Substitutions in an antibody Fv directed at CutA

The target was the divalent-cation tolerance protein CutA from a Nitrososphaerota archaeon.

Target sequence: MGPIPDLLTVSLWLVLTTIRRAKAAPLAKAAVKRRLAACGSISQVRSIYSWKRTLRDEAEALIIFKTTKEKVPQLRTFLEKEHPYETPEIIEVEVARVNAQYLSWVVESVAA

Starting Fv, with each chain numbered sequentially: VH: EVQLVESGGGLVQPGGSLRLSCAASGFTASEHFIHWVRQAPGKGLEWVGAILQNMKMWNYADSVKGRFTISADTSKNTAYLQMNSLRAEDTAVYYCARFEPGPRKPRKDYWGQGTLVTVSS VL: DIQMTQSPSSLSASVGDRVTITCRASQVIDNALAWYQQKPGKAPKLLIYAASKLQSGVPSRFSGSGSGTDFTLTISSLQPEDFATYYCQQFSVFLVTFGQGTKVEIK

A model of the two together, with the target as the first chain:
């Protein structure tokens, strides 16, 4: 077992998903309670897309989960299982820069 | 109320070993970074290292790498600083501290009272 | 890794004087900087966090400014209780670095 050179490198990751508005808060609360994310910010969005040759225009919620790199796989698995959509949006974004005080809070929040 | 209490300081010969304790109360120590900071007599503050037990994260200042080890015992809510191969320049008051970030609230610091380590022949 | 350089190392000032202490980081740390006051025999006391935010209970004569690499602590009108040693501190998740300190003495 060689050294782990990235132990001194901590990063913030965002995980984005869209969901029916009524389901957003319960999903976000479950993820945070399980310490899979420090925070799940919910915003109202309007989703316009084409499906089966029909243009759709739907009211949804966007959840932005804030978490650490090592928690992303567990959060992905949780969303694959618990998200009510057949093919849910699960977009994982590595954050290029974040203020250190916020990142420290994120790390401690998922350590509980 | 949040408290940190250091213990285990004393007189030790060069090359010797000593273990310091940081007993925490009012919070669960394994969920937070616990820092060790030292101050040699008449000198400034020097960060020694830190641990976050639940995430298995730790780091050390270059001046102590290879000689000092930070650990924790969750059942006793206590962090430890194991100091080996002690040198005269390790003589200092050793503090443990928690630097609580507050992204939606003001930052808070918690410091212990310090414990004196003297390395002398 | 990150070095914090304070200036001056010490200064003498009179009650009522404006005192300025600077701190320079060896690399960009944005606003992740705190200022501490320490009196003999006591643990350090947090004065300012996030470069410019005043801690609760700290007199308004203390102020902090700067971002990036250059930071300043100002005491607008020095009081007798302000004679102490002052430290800057950079904060990151896995690394904390203190400046070497500035001792403020009565002239």
């Amino acid at each position: 077992m060689g050294p782990i050179p990235d132990l001194l490198t901590v990063s913030l990751w965002l995980v984005l998903t869209t969901i029916r508005r009524a389901k957003a808060a319960p999903l976000a609360k479950a993820a945070v309670k399980r310490r899979l994310a420090a925070c799940g910010s919910i915003s109202q969005v309007r989703s316009i897309y084409s499906w089966k040759r029909t243009l759709r225009d739907e009211a949804e919620a966007l959840i932005i989960f804030k978490t650490t790199k090592e928690k992303v796989p567990q959060l992905r698995t949780f969303l694959e299982k618990e998200h009510p959509y057949e093919t849910p949006e699960i977009i994982e974004v590595e954050v290029a820069r974040v203020n250190a005080q916020y990142l420290s809070w994120v790390v401690e929040s998922v350590a509980a | 109320e949040v408290q940190l209490v250091e213990s285990g300081g004393g007189l030790v010969q060069p090359g010797g070993s000593l273990r310091l304790s940081c007993a925490a109360s009012g919070f669960t120590a394994s969920e937070h970074f616990i820092h060790w900071v030292r101050q040699a007599p008449g000198k400034g503050l020097e960060w020694v290292g830190a641990i976050l037990q639940n995430m298995k994260m730790w780091n050390y200042a270059d001046s102590v790498k290879g000689r000092f080890t930070i650990s924790a015992d969750t059942s006793k809510n206590t962090a430890y600083l194991q100091m080996n191969s002690l040198r005269a320049e390790d003589t200092a008051v050793y503090y443990c501290a928690r630097f609580e970030p507050g992204p939606r609230k003001p930052r808070k610091d918690y410091w212990g009272q310090g414990t004196l380590v003297t390395v002398s022949s | 890794d990150i070095q914090m350089t304070q200036s001056p190392s010490s200064l003498s000032a009179s009650v009522g004087d404006r005192v300025t202490i600077t701190c320079r980081a060896s690399q960009v740390i944005d606003n992740a900087l705190a200022w501490y006051q320490q009196k003999p025999g006591k643990a350090p006391k947090l004065l300012i966090y996030a470069a410019s935010k005043l801690q609760s209970g700290v007199p308004s004569r203390f102020s902090g400014s700067g971002s990036g690499t250059d930071f300043t602590l100002t005491i607008s009108s020095l009081q007798p209780e302000d004679f102490a040693t002052y430290y800057c501190q950079q904060f990151s998740v896995f690394l904390v670095t203190f400046g070497q300190g500035t001792k403020v003495e009565i002239k």

All structures and effects on binding described here were predicted by computer, and none was measured.

The first design carried H:H32K in CDR-H1 and was predicted to bind more tightly than the starting Fv. (H: and L: mark the antibody's heavy and light chains; target residues have no prefix.) The histidine had rested against E108 and formed a hydrogen bond with it. Lysine stayed against this helical glutamate and formed a salt bridge, so a positive charge probably suited the site. This became the working design.

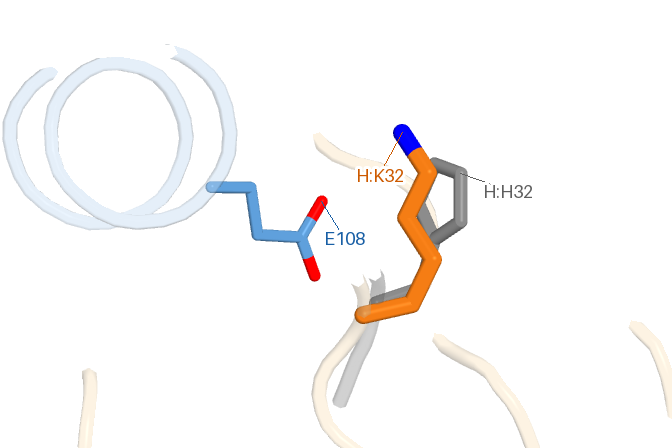
H:H32K beside target E108, with the old side chain in gray, the new one in orange and the target residue in blue. These views use one predicted model apiece and draw its polar contacts as dashes; some don't hold up in repeat predictions, and the text doesn't count them.

L:F94G, in CDR-L3, gave a predicted gain. The phenylalanine had lain against L7 and V10, whereas glycine only grazed L7. H:M57 and L:V93 also lost touch with V10, while L:F91 reached Q101. These contacts did not readily explain the gain, although removing the ring may have let the loop settle differently. The substitution joined H:H32K in the working design.

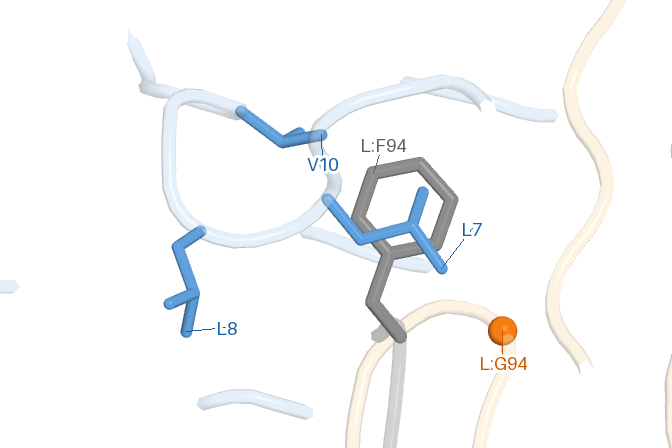
L:F94G with target residues L7, L8 and V10.

With H:K32L, the Fv was predicted to bind much more weakly. Lysine had lain against E108, although its salt bridge was no longer evident in the working design, and leucine made no consistent contact with the target. The neighboring H:F33 gained L7 but lost both V107 and its backbone hydrogen bond to E108. A branched, nonpolar side chain seemed a poor partner for the glutamate and may have unsettled the loop. Lysine was retained.

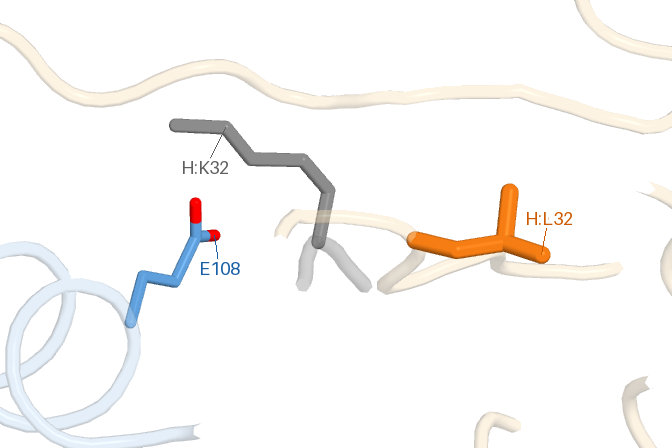
H:K32L next to target E108.

At the adjacent CDR-H1 position, H:F33W produced a predicted loss. Tryptophan preserved the packing and backbone hydrogen bond with E108, but gave up the contact that phenylalanine had made with V107. The larger ring probably fitted less well against this hydrophobic part of the helix, and it was not adopted.

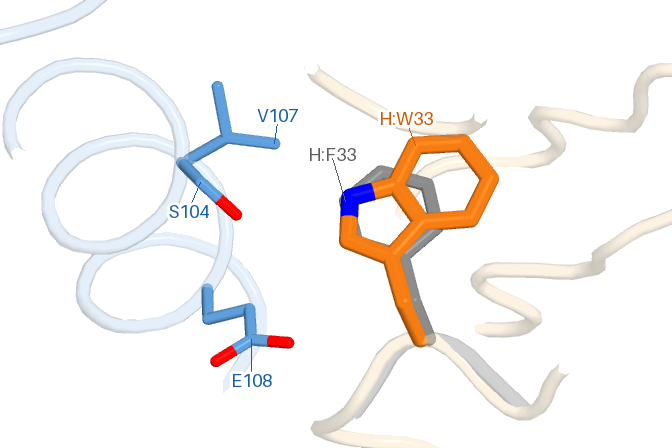
H:F33W with target residues S104, V107 and E108.

The design containing L:A32Y, in CDR-L1, was predicted to bind worse. Alanine had only brushed A100 and Q101, while tyrosine pressed against Q101. L:D30 gained a hydrogen bond to the A100 backbone, but L:N31 lost its hydrogen bond to Q101 and L:F91 lost contact with A100. The added bulk appeared to displace more useful interactions than it supplied, so alanine stayed.

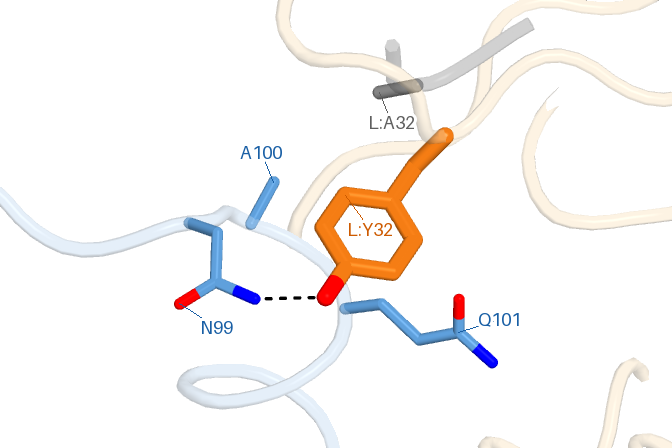
L:A32Y near target residues N99, A100 and Q101.

H:F33S brought a large predicted loss. The backbone hydrogen bond to E108 survived, but the small, polar serine replaced none of the ring's packing against V107 and E108. H:M55 also lost V110, and new contacts from CDR-H2 to L7 and E70 did not compensate. This suggested that the side chain mattered in addition to the backbone, and phenylalanine was kept.

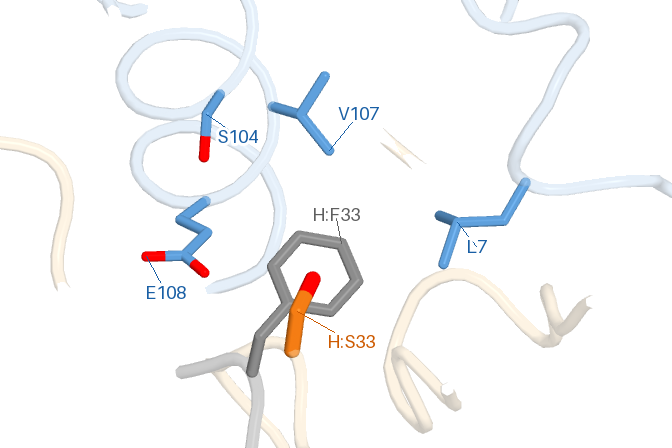
H:F33S with target residues L7, S104, V107 and E108.

In CDR-L3, L:F91K yielded a design predicted to bind more weakly. Phenylalanine had covered A100, Q101 and S104 along the helix, while lysine made only glancing contact with A100 and S104. A flexible, charged chain was probably a poor replacement for a flat ring on this uncharged patch, even though L:V93 regained V10. The working design was unchanged.

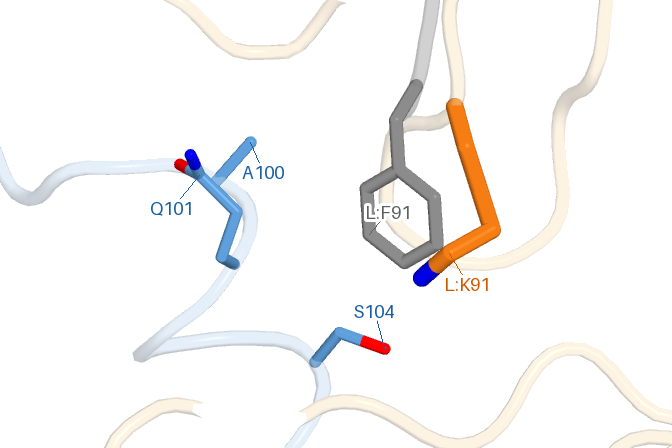
L:F91K beside target residues A100, Q101 and S104.

H:P103L, in CDR-H3, left predicted binding about the same. Leucine maintained proline's contacts with the aromatic residues Y102 and W105 and extended to Q101. Elsewhere, H:K32 recovered its salt bridge with E108 and H:M55 met K71. Either nonpolar side chain seemed adequate here, and the added contacts brought no clear benefit. Proline remained in place.

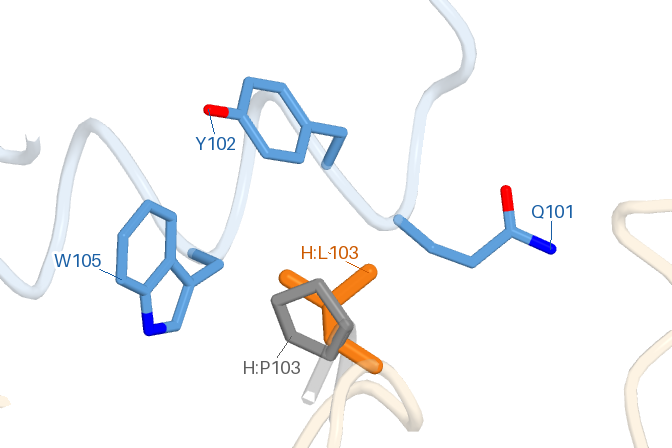
H:P103L with target residues Q101, Y102 and W105.

An Fv bearing H:F33R was predicted to bind worse. Arginine kept the backbone hydrogen bond to E108, added a salt bridge to it, lay against L7 and S104, and hydrogen-bonded to S104. Like tryptophan and serine, however, it lacked phenylalanine's contact with V107, which H:L52 now touched. The new polar interactions apparently could not replace a well-fitted hydrophobic ring, and the substitution was dropped.

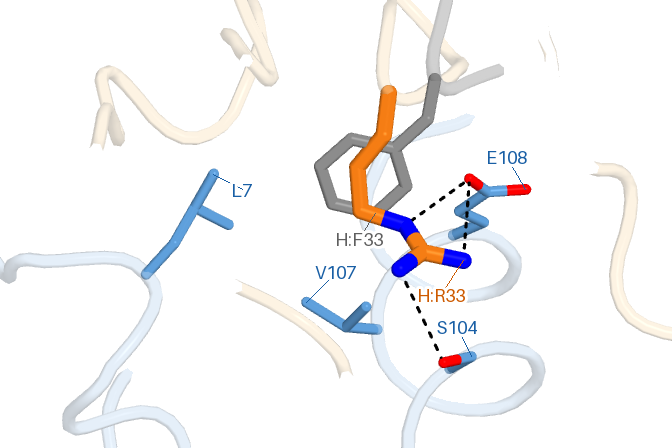
H:F33R among target residues L7, S104, V107 and E108.

H:K32M resulted in a predicted loss. Methionine, long and unbranched like lysine but uncharged, only skimmed E108, which formed a salt bridge with H:R98 instead. The loss was smaller than with leucine, suggesting that a lysine-like shape helped but was insufficient without the charge. The working design kept its lysine.

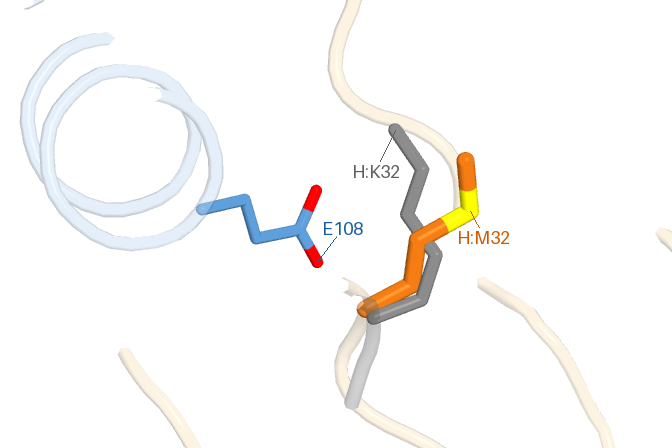
H:K32M beside target E108.

Predicted binding was essentially unchanged by H:W58T in CDR-H2. Tryptophan had rested on P3, in a loop near the start of the target chain, whereas threonine just reached D6. H:M57 gained V10 and H:M55 lost V110. The contact between the large ring and P3 thus seemed dispensable, but the substitution was not carried forward.

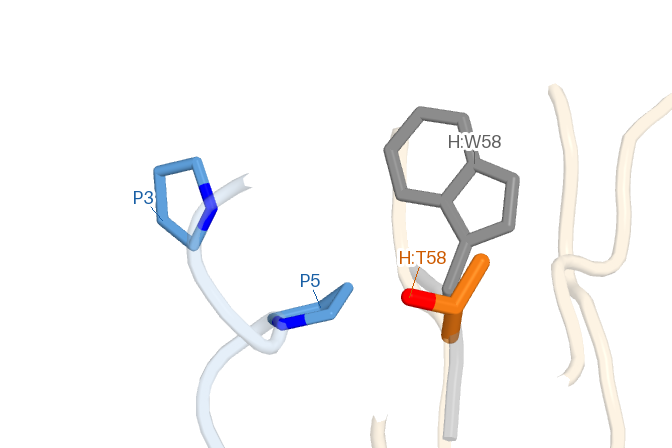
H:W58T with target residues P3 and P5.

H:E100Q, in CDR-H3, made no appreciable difference to predicted binding. Neither glutamate nor glutamine engaged the target consistently, and no contacts changed elsewhere. The negative charge at this position appeared to matter little, and glutamate was left in the working design.

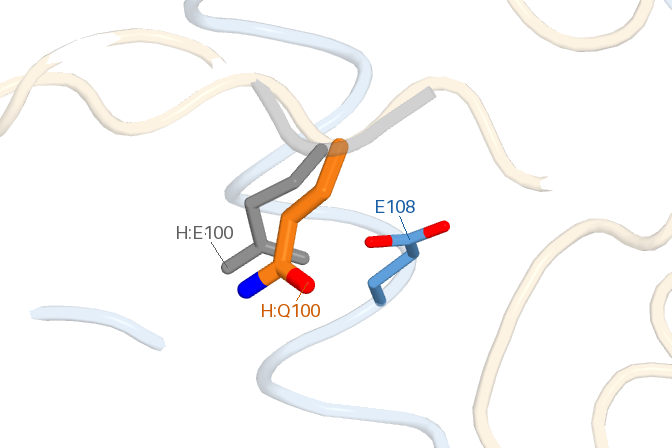
H:E100Q shown with target E108.

The L:F91Y design was predicted to bind far worse. Tyrosine differs from phenylalanine only by a hydroxyl group, yet it lost A100 and S104 and retained just Q101. The hydroxyl may have lacked room or a hydrogen-bonding partner, forcing the ring to shift. Together with the lysine result, this pointed to a preference for a wholly nonpolar ring, and phenylalanine stayed.

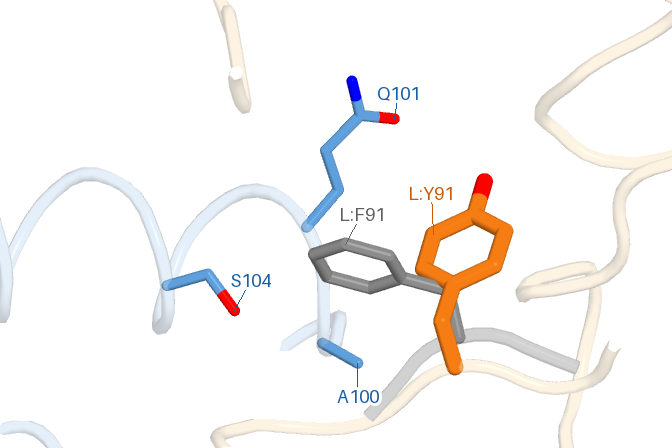
L:F91Y with target residues A100, Q101 and S104.

H:P101F, in CDR-H3, led to a predicted gain. Proline had touched Q101, S104 and W105. Phenylalanine kept Q101 and S104 but not W105, and L:F91 no longer reached Q101. The contacts alone did not account for the improvement, though the ring may have covered the helix surface better, or removing proline may have relaxed the loop. The substitution was taken into the working design.

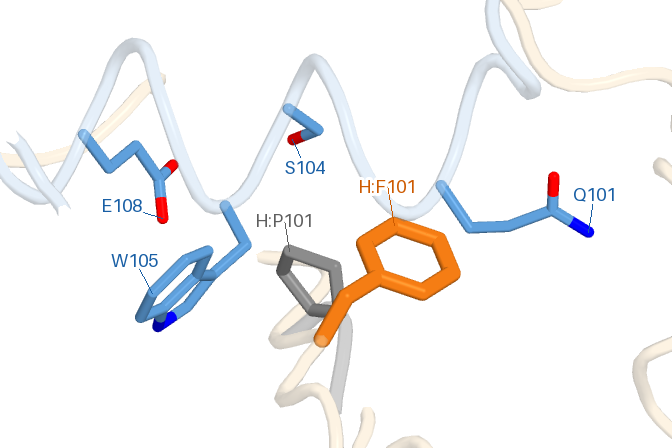
H:P101F with target residues Q101, S104, W105 and E108.

After the charge reversal H:K32E, the Fv was predicted to bind much more weakly. Glutamate still lay against E108, as lysine had, but now placed negative charges close together. Because the contact persisted, electrostatic repulsion was the likeliest explanation. The substitution was discarded.

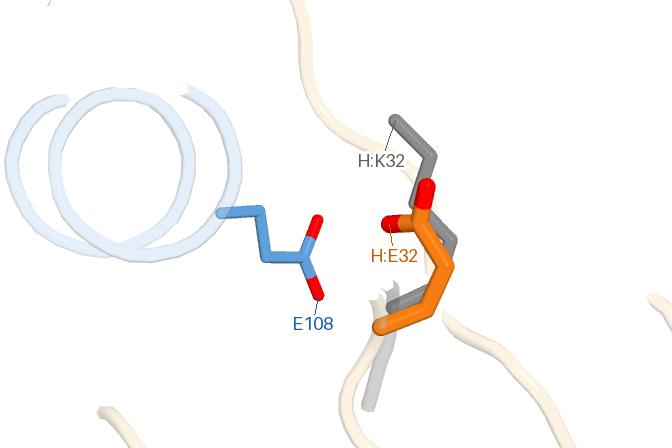
H:K32E next to target E108.

The best design overall combined H:H32K, H:P101F and L:F94G. It was predicted to bind far more tightly than the starting Fv, and its interface was modeled with confidence.

Final Fv: VH: EVQLVESGGGLVQPGGSLRLSCAASGFTASEKFIHWVRQAPGKGLEWVGAILQNMKMWNYADSVKGRFTISADTSKNTAYLQMNSLRAEDTAVYYCARFEFGPRKPRKDYWGQGTLVTVSS VL: DIQMTQSPSSLSASVGDRVTITCRASQVIDNALAWYQQKPGKAPKLLIYAASKLQSGVPSRFSGSGSGTDFTLTISSLQPEDFATYYCQQFSVGLVTFGQGTKVEIK

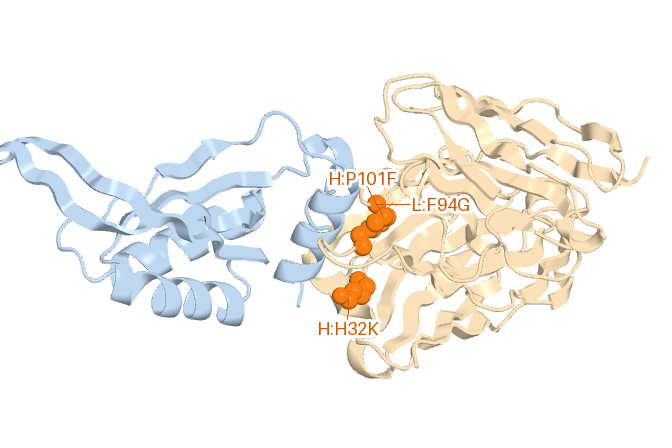
The final complex, with CutA in pale blue, the Fv in pale orange and the side chains that differ from the start as orange spheres.

Taken together, the predictions favored a binder that fitted closely along the target's helical surface from A100 to A111. The clearest preferences were for a positively charged lysine at H:32 beside E108, a phenylalanine at H:33 against V107 and E108, and another at L:91 against A100 and S104. Phenylalanine was also favored over proline at H:101, facing Q101 and S104, while small residues fared better than aromatic ones at L:32 and L:94. Around these positions, H:L52, H:M55, H:M57 and L:V93 supplied nonpolar packing, H:N54 and L:N31 hydrogen-bonded to the A111 backbone and Q101 respectively, and L:D30 paired with R97, although none of these residues was varied. The replacements tried at H:58, H:100 and H:103 were tolerated without benefit. The predictions argued against an acidic or nonpolar residue at H:32, and against exchanging the phenylalanines at H:33 and L:91 for larger or more polar side chains, even where this added a hydrogen bond or a salt bridge.